The target is pyridoxamine 5'-phosphate oxidase N-terminal domain-containing protein.

Target sequence: MVEITEELKKLIEEHALGFATVDESGNPHNIAVGDVKVISEDQLIIGDVYLVETIKNIQKNNNVSLVVWNKDWEDNCIGYELKGTAEHFSEGEWFEKAKKIHEGFPVKGAVIVTINKIKKLAVGNP

Starting minibinder sequence: SKDEEREYHLKMFKLYMALVLIELDEKEGIKMLEILMRWARKTLNKKQIAELQAFSNEVIEELKKQ

Predicted starting complex, target first:
Amino acid sequence: MVEITEELKKLIEEHALGFATVDESGNPHNIAVGDVKVISEDQLIIGDVYLVETIKNIQKNNNVSLVVWNKDWEDNCIGYELKGTAEHFSEGEWFEKAKKIHEGFPVKGAVIVTINKIKKLAVGNP
Amino acid sequence: SKDEEREYHLKMFKLYMALVLIELDEKEGIKMLEILMRWARKTLNKKQIAELQAFSNEVIEELKKQ
């Protein structure tokens, strides 16, 4: 069982993330997503603002990967890889939550990612 | 603050417009750019709208190259 720490939550909610999906031929598709919110210890919510190919990929293969980092060009890079599964909702409570989070944008759905593996990308030295 | 929120919205609109190049073909991409501009006019100021319109035009040029 994974747990999104407060450090990682802050990083996710303050930065854009790379969001990778796989098409039916096995080819990667990678986009940038912003305003991603941590909704539980292992789940993220992403607003669907016309993510056509990304949603198509998720519907065929729900395995996804995300990357986030705080790149300060003069400081240590702090980053994470997040692996999990995604599900798309075009109605209901998750959709309404995504609409509220992304008020002011033409949201048509929500992508809920359940994280099952977290890997820190920085070399951690005390 | 209201100004910080508007600046964040401008950045998010640019992100969504850039995603058009990745997620949509030219025809659907141009339609989506028009939708995004309509929504942006509800929240952004005149200077930001002019900036975003210029960005949208650059995305259209890139779509035509694909």
């Amino acid at each position: 069982m994974v747990e999104i720490t407060e450090e990682l939550k802050k990083l996710i909610e303050e930065h854009a993330l790379g969001f990778a999906t796989v098409d039916e031929s096995g080819n990667p598709h990678n986009i940038a997503v912003g305003d991603v919110k941590v909704i539980s210890e292992d789940q993220l919510i992403i607003g669907d603002v016309y993510l056509v190919e990304t949603i198509k990929n998720i519907q065929k293969n729900n395995n996804v990967s995300l990357v986030v980092w705080n790149k300060d060009w003069e400081d240590n890079c702090i980053g994470y890889e997040l692996k999990g599964t995604a599900e798309h909702f075009s109605e209901g409570e998750w959709f309404e939550k995504a609409k509220k989070i992304h008020e002011g944008f033409p949201v048509k759905g929500a992508v809920i990612v359940t994280i099952n593996k977290i890997k820190k990308l920085a070399v951690g030295n005390p | 603050s209201k100004d910080e929120e508007r600046e964040y919205h401008l950045k998010m609109f640019k992100l969504y417009m850039a995603l058009v190049l990745i997620e949509l073909d030219e025809k659907e991409g141009i339609k989506m750019l028009e939708i995004l501009m309509r929504w942006a006019r509800k929240t952004l100021n005149k200077k930001q709208i002019a900036e975003l319109q210029a960005f949208s035009n650059e995305v259209i040029e890139e779509l035509k190259k694909q």

All structures and outcomes here are computed predictions, not measurements.

Following the changes of binder phenylalanine 13 to tyrosine, isoleucine 22 to tyrosine and glutamate 23 to glutamine, predicted binding is reduced. No reliable pose emerges. In the starting design, Phe13 rests on target Phe105, Ile22 on target His29 and Ile31, and Glu23 hydrogen-bonds to target His29, Thr54 and the backbone of Val52 through Thr54. Neutral glutamine may suit that site less well.

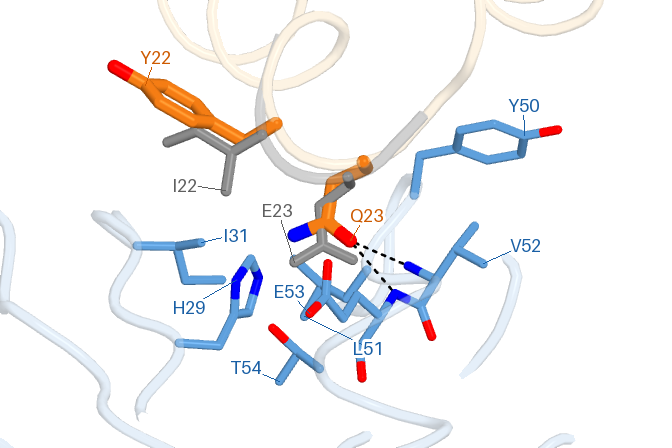
Glutamate 23 to glutamine and isoleucine 22 to tyrosine near target His29, Ile31 and Thr54, with old side chains gray, new ones orange and target residues blue. These views use one predicted model apiece and draw its polar contacts as dashes; some don't hold up in repeat predictions, and the text doesn't count them.

Our model suggests that changing leucine 15 to asparagine, glutamate 23 to tyrosine and methionine 32 to glutamate hinders recognition. The complex cannot be placed confidently. Besides removing the carboxylate at 23, this variant puts polar groups where Leu15 meets target Ala32 and Val33 and where Met32 meets target Tyr50.

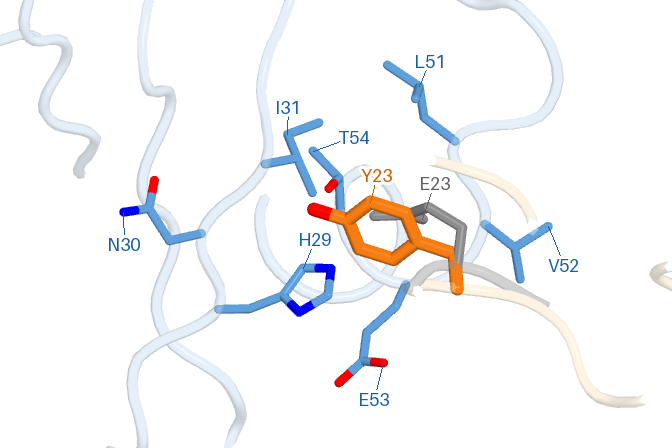
Glutamate 23 to tyrosine, overlaid on the earlier pose, near target His29, Val52 and Thr54.

For histidine 9 to leucine with glutamate 23 to aspartate, the predicted verdict is unfavorable. The pose is again uncertain. Aspartate keeps the charge but may be too short to reach the target backbone, although replacing His9, which lies against target Phe105, could also contribute.

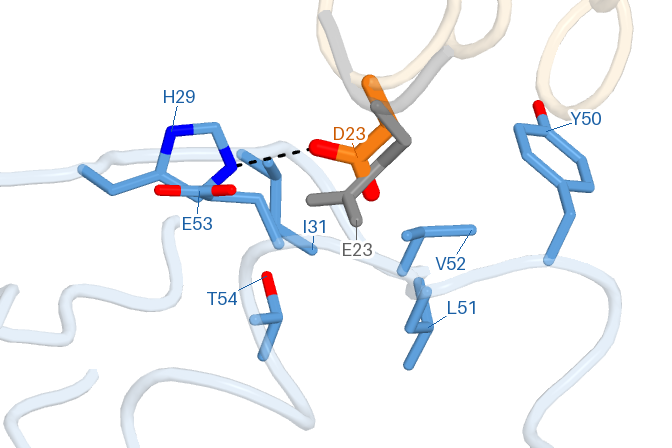
Glutamate 23 to aspartate near target His29, Glu53 and Thr54.

After changing tyrosine 8 to arginine, leucine 36 to methionine and tryptophan 39 to tyrosine, predicted binding is enhanced. Arg8 trades hydrogen bonds with target Asp35 for a salt bridge, a plausible source of the gain. Met36 still meets target Pro106, and Tyr39 keeps an aromatic ring against target Gly104, Phe105 and Pro106. This becomes the best design so far.

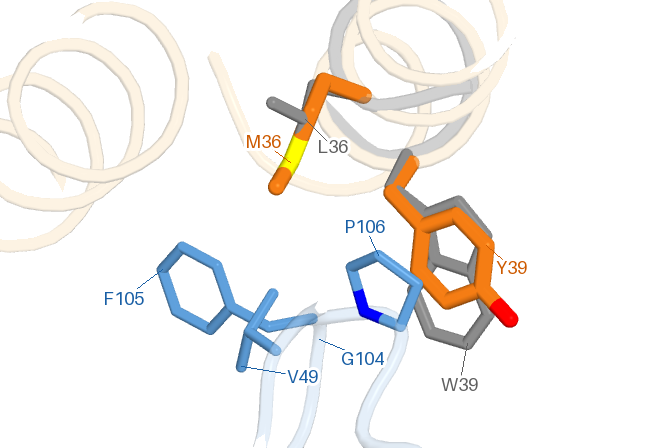
Tryptophan 39 to tyrosine and leucine 36 to methionine near target Gly104, Phe105 and Pro106.

The model indicates that changing leucine 19 to alanine and isoleucine 35 to threonine improves recognition. The smaller residues keep their respective contacts with target Ile31 and Pro106. Target Tyr50 now meets binder Ala19 and Tyr16 and leaves Met32, suggesting that the trimming makes room for its ring. Binder Glu23 adds packing against target His29 and Ile31 while losing that against Glu53. Both changes are carried forward.

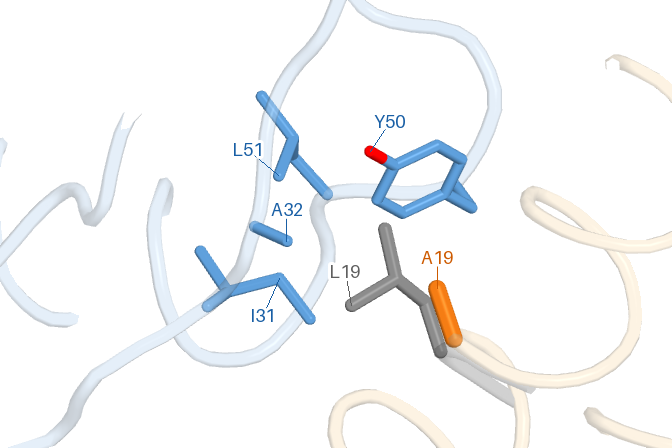
Leucine 19 to alanine near target Ile31 and Tyr50.

Looking at methionine 12 to lysine, alanine 19 to glycine and glutamate 23 to serine, the computed verdict is unfavorable. Lys12 gains a salt bridge with target Asp35 and a hydrogen bond to target His102. However, Gly19 only grazes target Tyr50, and Ser23 touches that ring without making any of glutamate's hydrogen bonds. These losses appear to outweigh the new polar contacts.

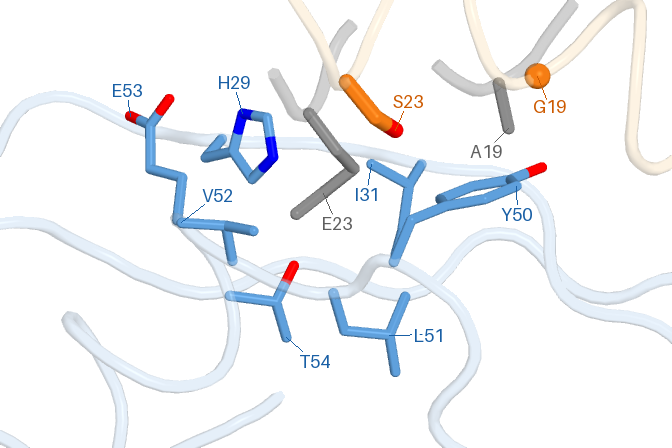
Glutamate 23 to serine and alanine 19 to glycine near target Ile31, Tyr50 and Thr54.

With glutamate 23 changed to asparagine and tyrosine 39 to leucine, predicted binding falls sharply. No dependable pose remains. Asparagine lacks glutamate's reach and charge, and leucine removes the ring lying on target Phe105 and Pro106, so either could be responsible.

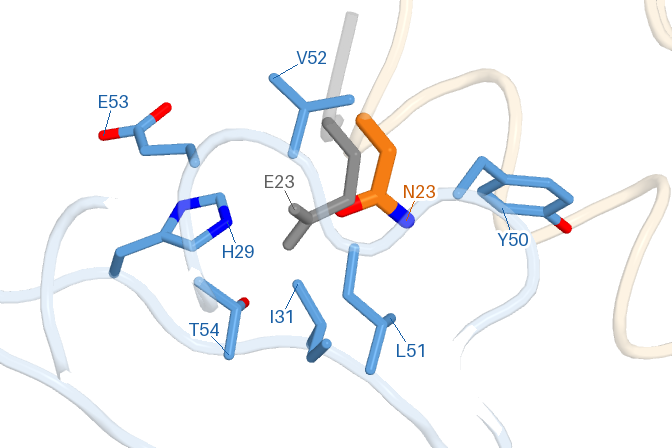
Glutamate 23 to asparagine near target His29, Val52 and Thr54.

Our model suggests that changing methionine 12 to asparagine, leucine 24 to alanine and methionine 32 to leucine greatly enhances recognition. Asn12 and Ala24 retain contact with target Phe105 and Val52, respectively, while Leu32 settles against target Lys108, which methionine only brushed. Binder Glu28 reaches target Val52, and Glu23 gains a backbone-to-backbone hydrogen bond with target Glu53. Smaller side chains may let the binder sit closer, though no single change can be credited. This is now the best design so far.

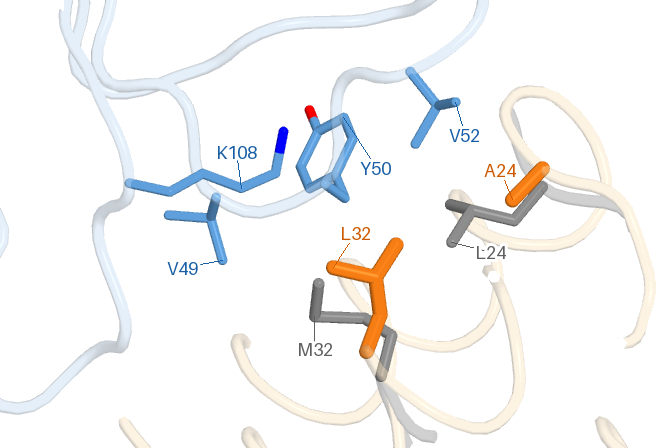
Methionine 32 to leucine and leucine 24 to alanine near target Val52 and Lys108.

For histidine 9 to lysine, leucine 15 to phenylalanine and glutamate 58 to alanine, the predicted verdict is neutral. Lys9 keeps the contact with target Phe105, and position 58 makes no stable contact before or after. Phe15 newly reaches target Ala32 and Tyr50, and binder Tyr39 touches target Gly104, but the extra packing brings no evident benefit. The changes are not kept.

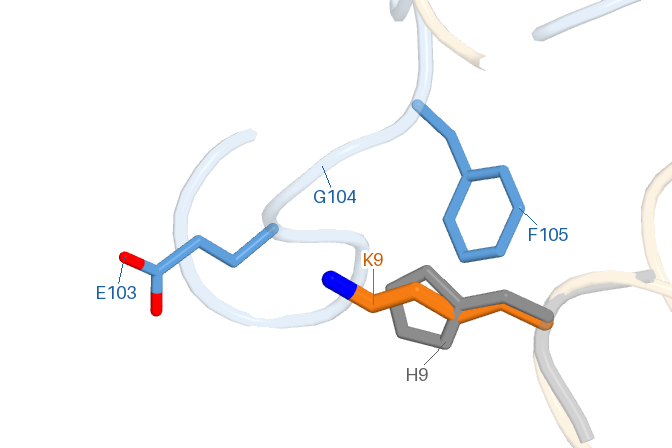
Histidine 9 to lysine near target Gly104 and Phe105.

Following histidine 9 to methionine and glutamate 58 to alanine, predicted binding is essentially unaltered. Met9 covers target Gly104 as well as Phe105, while Ala58 stays off the interface. Position 9 thus seems to tolerate long, flexible side chains, charged or not. The best design so far stands.

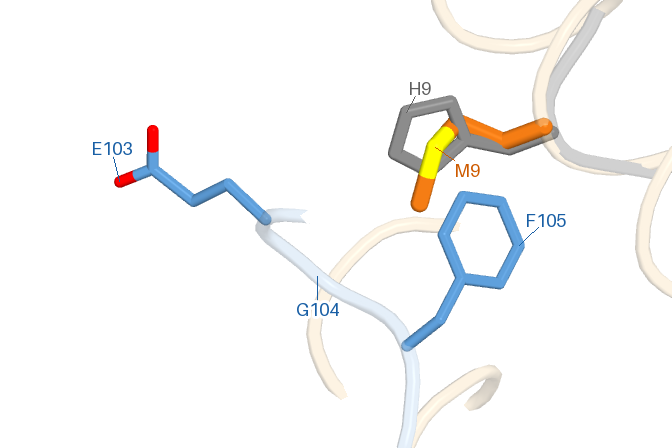
Histidine 9 to methionine near target Gly104 and Phe105.

The model suggests that changing both leucine 32 and methionine 36 to tryptophan strongly hinders recognition. Trp32 still meets target Lys108, and Trp36 presses on target Tyr50 and Pro106, which methionine only skimmed. Yet binder Glu23 loses target Tyr50 and Ala24 loses target Val52, so the bulky rings may wedge that end of the interface apart.

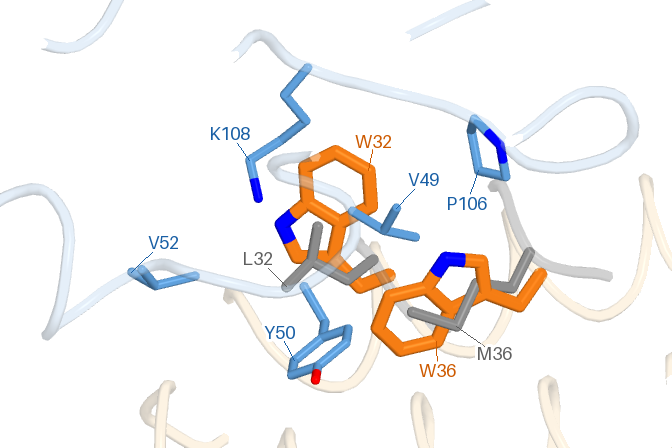
Leucine 32 and methionine 36 to tryptophan near target Tyr50, Pro106 and Lys108.

Looking at tyrosine 16 to asparagine, isoleucine 22 to leucine and tyrosine 39 to leucine, the computed verdict is highly unfavorable. The binding geometry is unresolved. Tyr16 had spanned target Val49, Tyr50 and Phe105, and Tyr39 had covered target Phe105 and Pro106. Losing both rings probably matters more than the conservative change beside target Ile31.

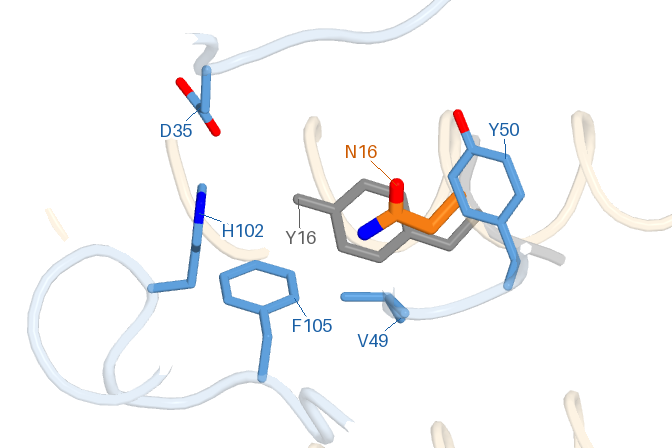
Tyrosine 16 to asparagine near target Val49, Tyr50 and Phe105.

After changing phenylalanine 13 to valine, glutamate 23 to aspartate and tyrosine 39 to isoleucine, predicted binding is greatly reduced. No credible pose is found. Two rings flanking target Phe105 give way to smaller, branched side chains, and the carboxylate at 23 is drawn back from its partners, so both regions may suffer.

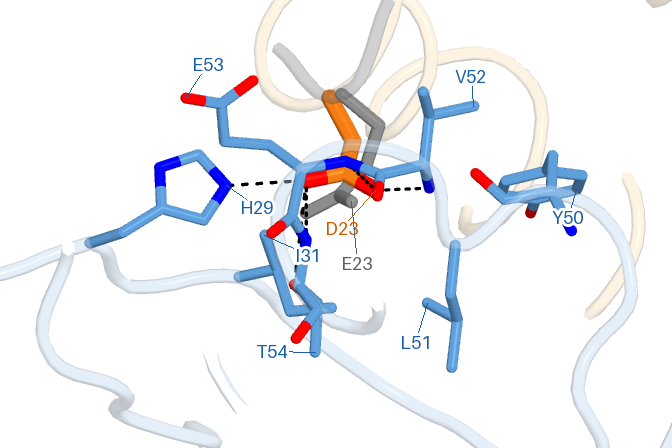
Glutamate 23 to aspartate near target His29, Val52 and Thr54.

Our model indicates that changing alanine 19 to proline, valine 20 to asparagine and methionine 36 to glutamine severely impairs recognition. The pose is unreliable. Ala19 had rested on target Tyr50, while Val20 and Met36 made only marginal contact. Proline lacks a backbone amide hydrogen and may distort the first helix, which carries Tyr16 and Glu23.

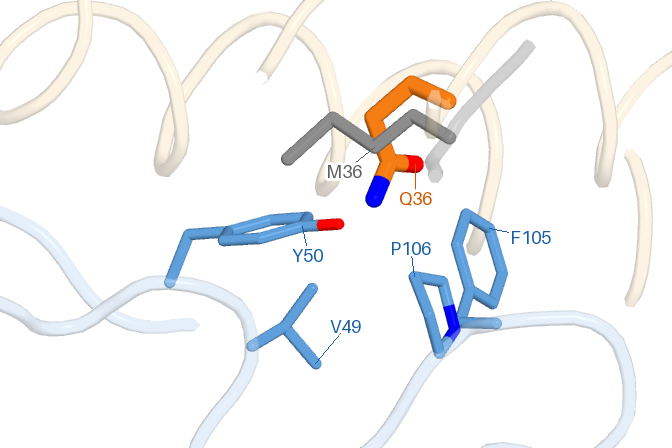
Methionine 36 to glutamine near target Val49, Tyr50 and Pro106.

For histidine 9 to tryptophan, tyrosine 16 to glutamate and glutamate 23 to phenylalanine, the predicted verdict is strongly unfavorable. The model settles on no clear arrangement. Beyond adding bulk beside target Phe105, the variant reverses the chemistry at two sites, putting a charge where a ring packed and a nonpolar ring where a carboxylate accepted hydrogen bonds.

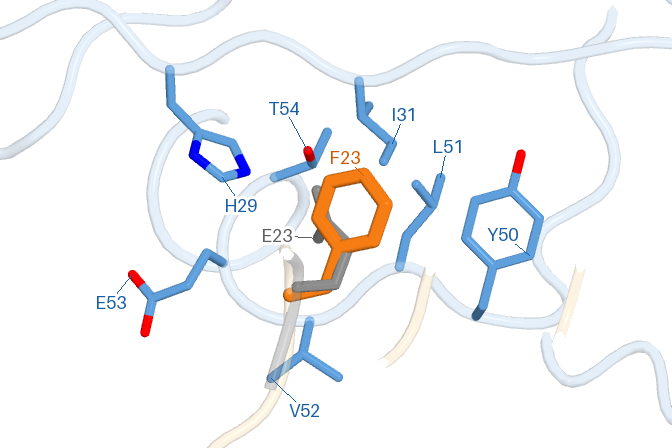
Glutamate 23 to phenylalanine, overlaid on the earlier pose, near target His29, Glu53 and Thr54.

Following isoleucine 22 to leucine, glutamate 23 to leucine and leucine 32 to glutamine, predicted binding drops steeply. No trustworthy pose results. The side chain of Leu23 cannot hydrogen-bond to the target, which is the likeliest cause, though altered packing on target Ile31 and Lys108 may contribute.

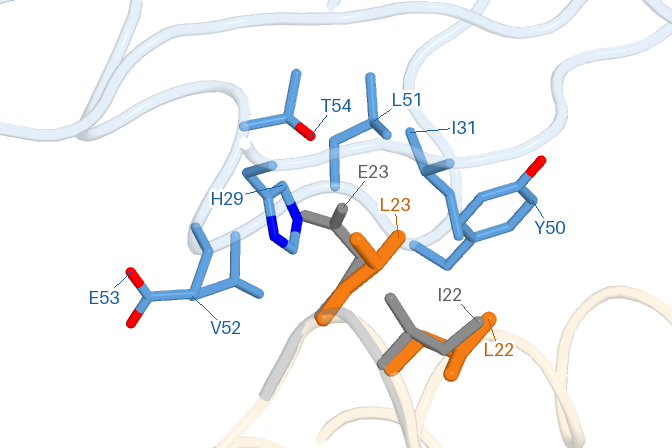
Glutamate 23 and isoleucine 22 to leucine, overlaid on the earlier pose, near target His29, Ile31 and Thr54.

The model suggests that changing histidine 9 to lysine, leucine 32 to alanine and phenylalanine 55 to valine greatly weakens recognition. Ala32 meets target Tyr50 instead of Lys108, and binder Tyr16 and Ala19 lose Tyr50. New bonds from binder Arg8 and Asn12 to target Asp35 do not compensate. Lys9 still touches target Phe105 and appeared in a neutral variant, so suspicion falls on Ala32 or on Val55, which makes no steady target contact but might disturb the binder's fold.

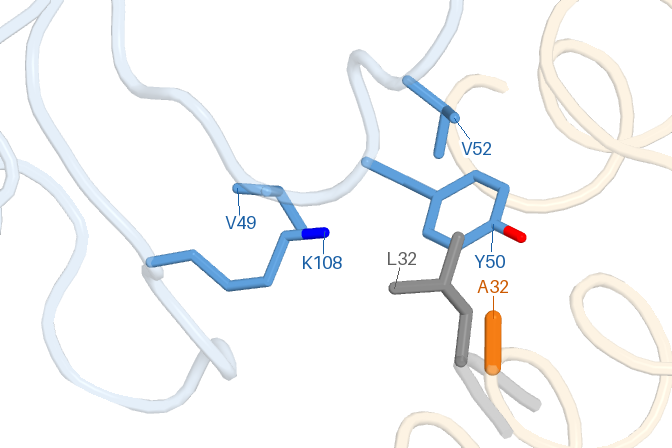
Leucine 32 to alanine near target Tyr50 and Lys108.

The best design overall carries Arg8, Asn12, Ala19, Ala24, Leu32, Thr35, Met36 and Tyr39. Its modelled interface is confident, and its predicted binding is far better than the starting design's.

Final sequence: SKDEERERHLKNFKLYMAAVLIEADEKEGIKLLETMMRYARKTLNKKQIAELQAFSNEVIEELKKQ

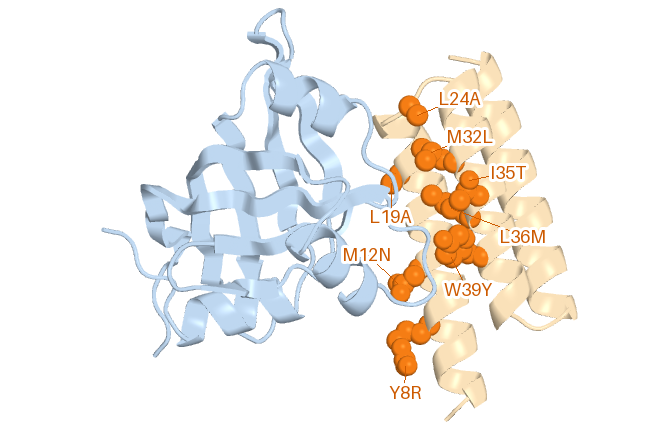
The final complex, with the target pale blue, the binder pale orange and side chains differing from the start as orange spheres.

The predictions favor glutamate at binder position 23, where it hydrogen-bonds to target His29, Thr54 and the backbone of Val52 through Thr54. Every variant replacing it fares worse, although each also carries other changes. They also favor aromatic rings at binder positions 13, 16 and 39 around target Phe105, with Tyr16 extending to target Val49 and Tyr50, and Tyr39 to target Pro106.

Around these anchors, modest side chains are preferred: alanine at 19 against target Tyr50, isoleucine at 22 against Ile31, alanine at 24 against Val52, leucine at 32 against Lys108 and threonine at 35 against Pro106. Positions 9, 15 and 58 allow some variation, and a salt bridge to target Asp35 seems optional, since the final interface lacks a steady one. The predictions argue against shortening or neutralizing Glu23, stripping the aromatic rings, placing glycine or proline at 19, and crowding 32 and 36 with tryptophan.